# A nanobody against a bacterial DUF2188 protein

The starting design is a 125-residue nanobody (VHH) modelled against a bacterial DUF2188 domain-containing protein.

Target sequence: MTDKDRHVVPNPNGGWEVKKPGAGRASAHTDTQAQASARAREITANTGGETVVHGRDGRIRQKDTSPKGHDPNPPRDKR

Starting nanobody: QVQLVESGGGVVQPGRSLRLSCAASGSISSFHVIGWYRQAPGKQRELVASIIVFLDSTNYADSVKGRFTISRDNSKNTMYLQMNSLKPEDTAVYYCYADQNKGIGSDLDEPGHYWGQGTQVTVSS

Here is the predicted structure of the unmutated complex.
Amino acid sequence: MTDKDRHVVPNPNGGWEVKKPGAGRASAHTDTQAQASARAREITANTGGETVVHGRDGRIRQKDTSPKGHDPNPPRDKR
Amino acid sequence: QVQLVESGGGVVQPGRSLRLSCAASGSISSFHVIGWYRQAPGKQRELVASIIVFLDSTNYADSVKGRFTISRDNSKNTMYLQMNSLKPEDTAVYYCYADQNKGIGSDLDEPGHYWGQGTQVTVSS
Repeated sequence: MTDKDRHVVPNPNGGWEVKKPGAGRASAHTDTQAQASARAREITANTGGETVVHGRDGRIRQKDTSPKGHDPNPPRDKR
Repeated sequence: QVQLVESGGGVVQPGRSLRLSCAASGSISSFHVIGWYRQAPGKQRELVASIIVFLDSTNYADSVKGRFTISRDNSKNTMYLQMNSLKPEDTAVYYCYADQNKGIGSDLDEPGHYWGQGTQVTVSS
């Protein structure tokens, strides 16, 4: 696991969080796993790392390599 | 191979506490996930608590949140489950668990998954 990767894990106080290996503070905290996964993919799109999703038992459910062809320029006013 | 040995089970009254220990024959810091499962008669084995070791990330089953605490002591190769405010519904065989398998969707029966023999916890009114 590299410092470019982000891990989606359960938060012990509820919800889900995005963690960087070795960091004490989460990169994000969300209500649902899907929200945490989306946030993690945004981060790894910039870092080039993998988004790793863990189940509630801690075991890996999914790994997503960041896409090289991510959305280049979304319109500000047309969202 | 890694062996896991549980201790600390017993019979207690509701509202009391127990502390379970799980000693590992190998280095506990080398595992991906460690934790506790339990199985009541006639039910499937269920997760109680887990730690993702390299992230130090813990999780608990909803039924035990606020009452149970998982911890570890790497220098003793031992993990613990502190069980407070015990209820009759907590009656089960408790198994410690360790996982070295980082594969996606791995089965608990595949190589790299290790289980203790179990320790009985009985909470009787």

Numbering runs sequentially along each chain, without an antibody scheme. All structures and outcomes here are computed, not measured.

The nanobody's CDR2 lays Ile52, Phe54 and Leu55 against a target surface that includes His7, Val9, Pro21 and His54, while its Ser50 and Asn59 hydrogen-bond to the backbone of target Arg56. CDR3 meets the target from Arg59 to Lys63. Each mutant carries replacements in the nanobody and is compared with the template, the best design so far.

## 1. Ser50Ala, Ile52Tyr, Phe54Tyr and Leu55Phe

This mutant is expected to be a much weaker binder. It has no reliable pose, so its contacts are unknown. Alanine cannot make the serine's hydrogen bond to target Arg56, and three larger side chains may crowd CDR2, but no single replacement can be blamed.

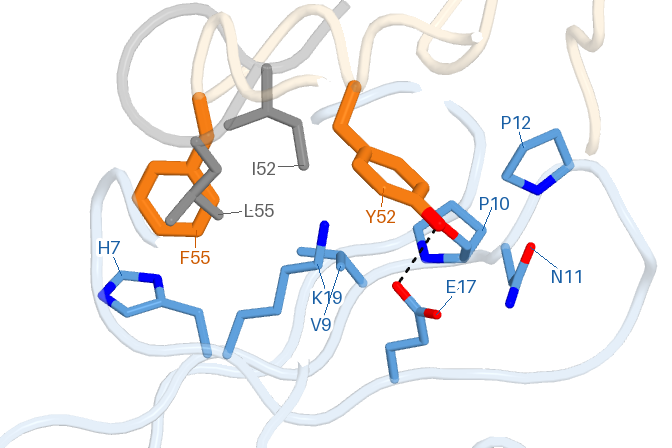
Leu55Phe and Ile52Tyr near target His7, Val9 and Lys19, with old side chains gray, new ones orange and target residues blue. These views use one predicted model apiece and draw its polar contacts as dashes; the text goes by what most predictions agree on, which may be fewer bonds.

## 2. Ser50Glu and Leu108Gln

The calculation strongly disfavors this pair and cannot place the mutant with confidence. Glutamate may be too long to stand in for serine at the backbone of target Arg56, and could repel target Asp57. Glutamine also makes the side chain resting on target Arg59 more polar.

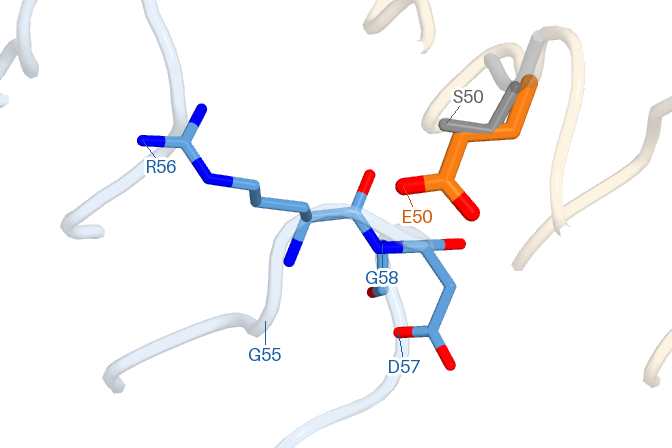
Ser50Glu, laid onto the template's pose, beside target Arg56 and Asp57.

## 3. Phe54Ile, Asp56Phe, Ile104Phe and Ser106Gln

Predicted affinity is lower. In the template, Phe54 covers target Met1, His7 and Pro21, and Ile104 lies against target Gln62 and Lys63. Reshaping both contacts may be costly, though the uncertain pose leaves the cause open.

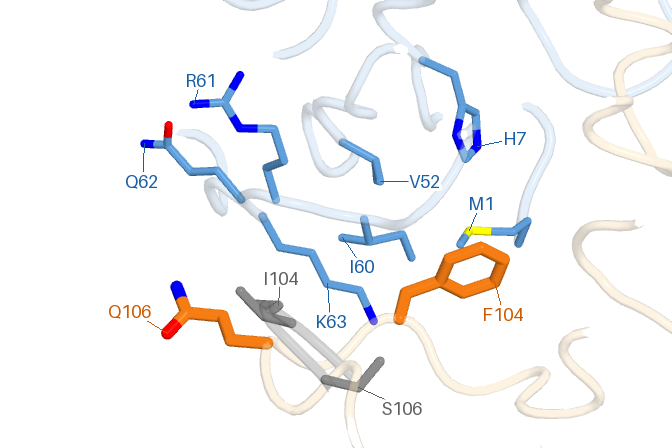
Ile104Phe and Ser106Gln, laid onto the template's pose, near target Ile60 through Lys63.

## 4. Leu55Asp and Lys102Arg

Together these are predicted to be severely deleterious, and no dependable pose emerges. Lys102 only grazes the target, and arginine keeps its charge. Aspartate is the likelier culprit, since it puts a charge where leucine packs against target His7 and Pro21.

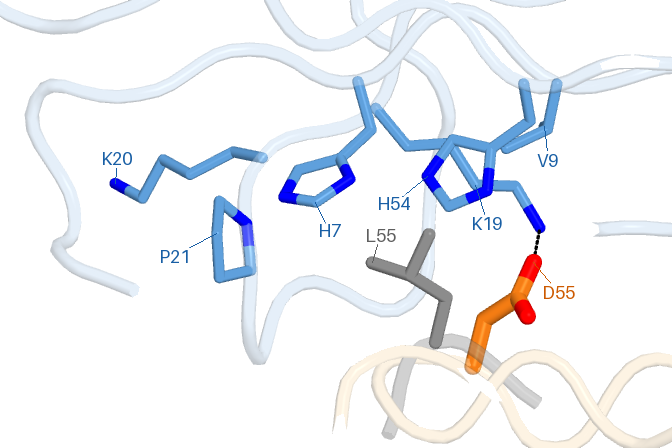
Leu55Asp among target His7, Val9, Lys19 and Pro21.

## 5. Lys102Leu and Ile104Val

The pair is predicted to be neutral. Leu102 now rests on target Ile60, and Val104 adds target Arg61 to the contacts with Gln62 and Lys63. The extra packing brings no evident gain, and the starting design remains the template.

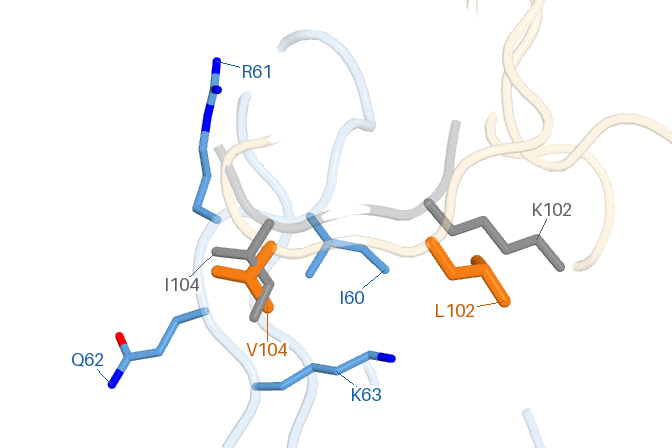
Ile104Val and Lys102Leu along target Ile60 through Lys63.

## 6. Ile52His

This replacement alone gives a far lower predicted affinity. Isoleucine fits against target Val9, His54 and Gly58. A flat, polar ring probably fills that space poorly, although the model offers no trustworthy pose to confirm it.

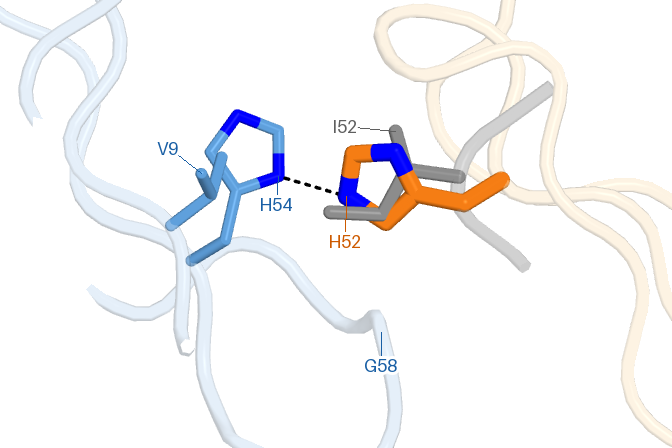
Ile52His beside target Val9, His54 and Gly58.

## 7. Ser50Thr, Leu55Arg, Asp56Tyr and Ser106Ala

The set is heavily disfavored by the calculation, and its placement is unresolved. Arginine brings a positive charge to the leucine's position near target Lys19, while threonine adds a branch beside the hydrogen bond to target Arg56. Either could hurt, as could the other replacements.

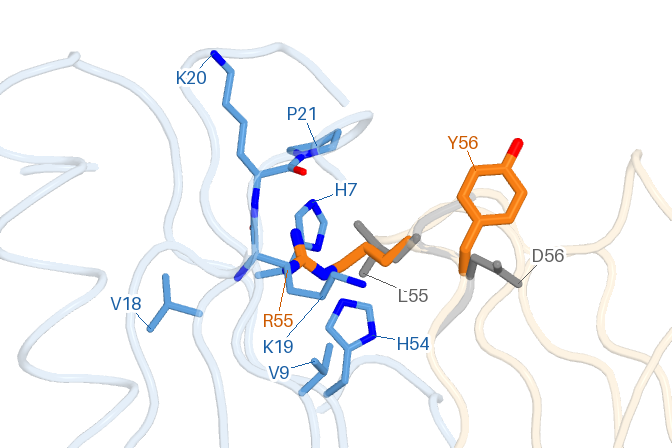
Leu55Arg and Asp56Tyr, laid onto the template's pose, near target His7, Lys19 and Pro21.

## 8. Ile52Lys

A much weaker binder is expected, again without a credible pose. Lysine would carry a charge into the contact with target Val9, His54 and Gly58. Taken with histidine, this suggests that the site needs a compact, nonpolar side chain.

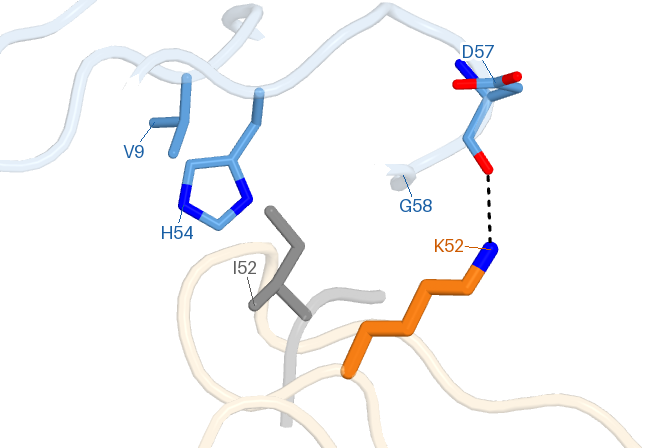
Ile52Lys near target Val9, His54, Asp57 and Gly58.

## 9. Leu55Phe and Thr58Ile

This mutant is expected to be a stronger binder and becomes the template. Phe55 packs against target Met1, His7 and Lys19, although the leucine's Pro21 contact and backbone hydrogen bond to Lys19 are not seen, and binder Phe54 leaves target His7. Ile58 settles onto target Pro12, which threonine only brushed. Broader nonpolar contact plausibly explains the gain, but the credit cannot be divided.

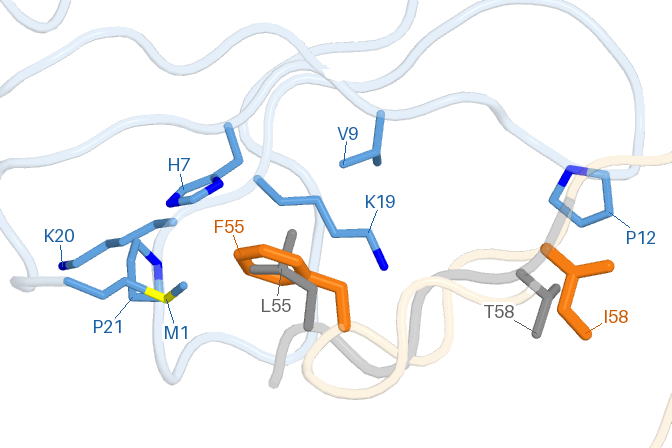
Leu55Phe and Thr58Ile with target Met1, His7, Pro12 and Lys19.

## 10. Asn59Tyr

The calculation favors this replacement, and it is carried forward. Tyrosine gives up the asparagine's hydrogen bond to the backbone of target Arg56 but still packs on that residue and on target Pro10. An aromatic face suits both proline and arginine, which may outweigh the lost bond here.

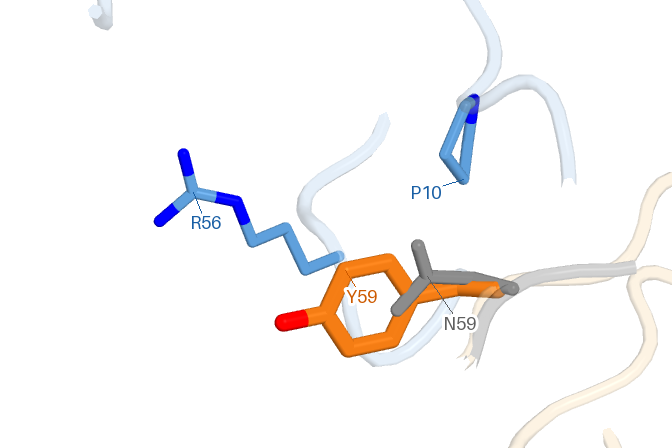
Asn59Tyr beside target Pro10 and Arg56.

## 11. His32Asn, Phe54Tyr, Tyr97Phe and Lys102Arg

Predicted affinity is higher, and all four enter the template. Tyr54 keeps the packing on target Met1 and Pro21 and adds a hydrogen bond to the backbone of Gly22. Asn32 loses the histidine's contacts with target Gly58 and Ile60, while Phe97 and Arg102 remain peripheral. The new hydrogen bond is a plausible source of the gain, though it is not tested alone.

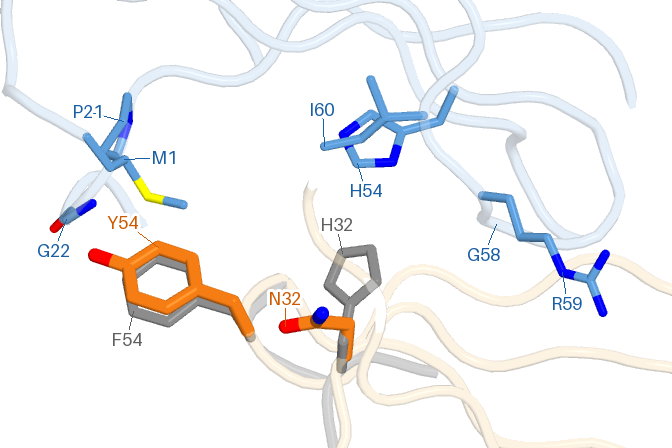
Phe54Tyr and His32Asn with target Met1, Pro21, Gly22, Gly58 and Ile60.

## 12. Leu108Pro

The calculation is indifferent to this replacement, so the template stands. Leu108 no longer holds its original contact with target Arg59, and proline makes no lasting contact either.

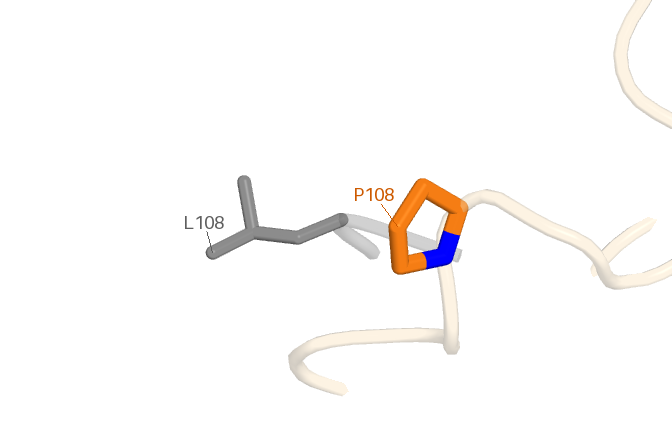
Leu108Pro, with the old binder laid onto the new pose and no target residue close enough to draw.

## 13. Tyr54Lys and Asp107Gly

Predicted affinity falls sharply. Lys54 only skims target Pro21, losing the Met1 packing and the Gly22 hydrogen bond. Gly107 loses the backbone hydrogen bond to target Arg59, perhaps because the loop becomes more flexible. Both losses may contribute.

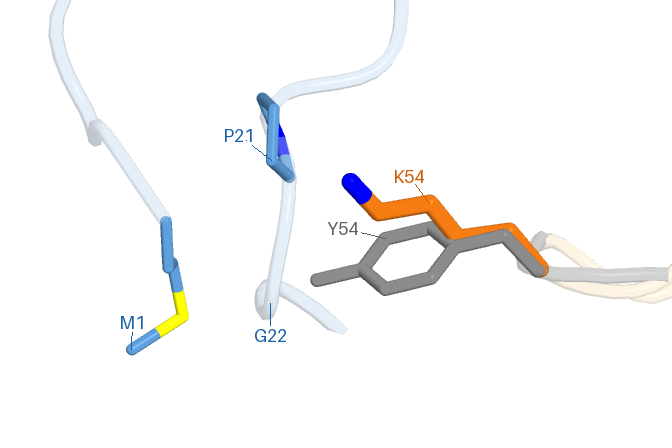
Tyr54Lys near target Met1, Pro21 and Gly22.

## 14. Tyr54Phe and Tyr59Asn

Restoring these starting residues is predicted to be strongly deleterious. Phe54 still covers target Met1 and Pro21 but has no hydroxyl to offer Gly22. Asn59 regains its backbone bond to target Arg56, and binder Tyr37 gains a bond to target Asp57, yet these apparently fail to make up for the two tyrosines.

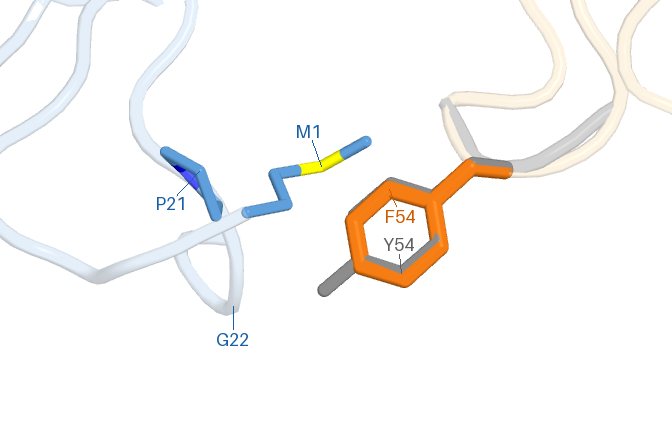
Tyr54Phe near target Met1, Pro21 and Gly22.

## 15. Phe97Trp

The mutant is expected to be a weaker binder. Tryptophan packs on target Arg59, whereas phenylalanine only brushes target Asp57. The contacts do not explain the loss, though the larger ring might disturb its neighbors.

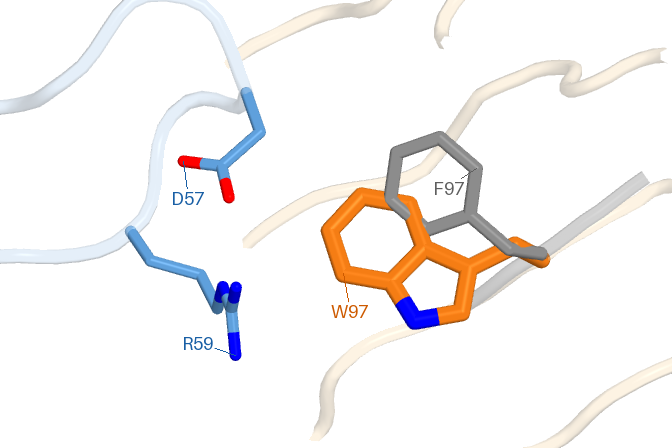
Phe97Trp beside target Asp57 and Arg59.

## 16. Tyr54Trp, Ile58Val, Tyr59Asp and Gly105Tyr

The calculation disfavors this combination by a wide margin. Trp54 has no stable target contact, and Val58 slips back from target Pro12. Asp59 forms a salt bridge with target Arg56, and Tyr105 engages target Arg59 and Ile60, but binder Lys65 now lies near the like charge of target Arg56. The lost CDR2 packing may outweigh the new polar bonds.

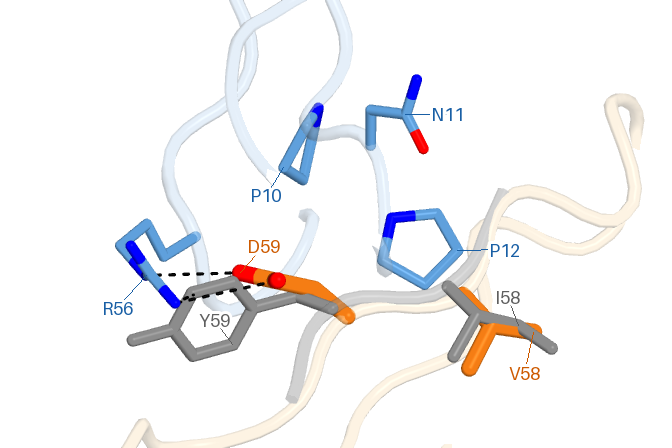
Tyr59Asp and Ile58Val near target Pro10, Asn11, Pro12 and Arg56.

## 17. Val33Ala

Predicted affinity is essentially unchanged, and the replacement is not kept. Alanine still touches target Gly58. Binder Asn32 gains a hydrogen bond to that glycine's backbone, and binder Tyr37 and Phe97 engage target Asp57, possibly offsetting the smaller side chain.

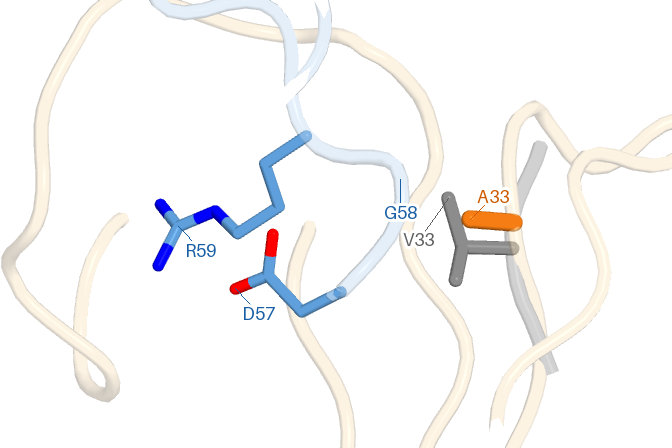
Val33Ala beside target Asp57, Gly58 and Arg59.

## 18. Val33Ala and Tyr59Asn

This pair is predicted to be neutral and is not adopted. Asn59 packs on target Pro10 and hydrogen-bonds to both the backbone and side chain of Arg56, while binder Asn32 and Tyr37 again form their extra bonds. Tyr59 thus seems dispensable alongside Ala33. That points toward Tyr54Phe as the main loss in mutant 14, although the backgrounds differ.

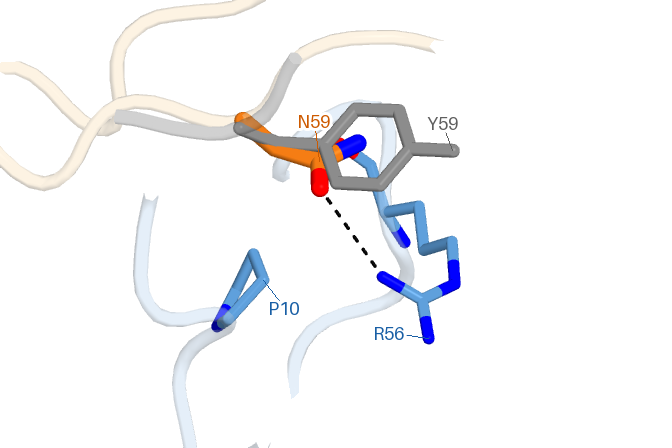
Tyr59Asn beside target Pro10 and Arg56.

## The resulting design

The best design is mutant 11, which carries His32Asn, Phe54Tyr, Leu55Phe, Thr58Ile, Asn59Tyr, Tyr97Phe and Lys102Arg. Its predicted affinity is far higher than the starting design's, with moderate confidence in the modelled interface.

Final nanobody: QVQLVESGGGVVQPGRSLRLSCAASGSISSFNVIGWYRQAPGKQRELVASIIVYFDSIYYADSVKGRFTISRDNSKNTMYLQMNSLKPEDTAVYYCFADQNRGIGSDLDEPGHYWGQGTQVTVSS

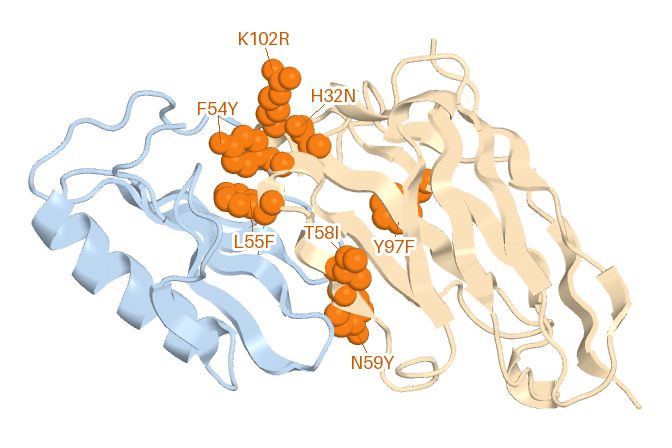
The whole final complex, with the target pale blue, the binder pale orange and side chains that differ from the start as orange spheres.

## What the target wants

The predictions favor a largely nonpolar, aromatic CDR2. Ile52 against target Val9, His54 and Gly58 is the best-supported requirement. Tyrosine at binder position 54 offers a ring for target Met1 and Pro21 and a hydroxyl for Gly22. Phe55, over target His7 and Lys19, and Ile58, on target Pro12, are favored as a pair. Tyr59 suits target Pro10 and Arg56, although asparagine serves about as well alongside Ala33. Ser50 retains its bond to the target's Arg56 backbone, but is never varied alone.

In CDR3, Asp99 forms a salt bridge with target Arg59, the Asp107 backbone bonds to that same arginine, and Ile104 lies along target Arg61 to Lys63. Binder positions 33, 102, 104 and 108 show some tolerance.

The predictions argue against histidine or lysine at binder position 52 and tryptophan at 97. On evidence from combined replacements only, they also discourage charge at 55 and giving up Tyr54. Added contacts alone do not ensure a higher predicted affinity, particularly when CDR2 packing is lost.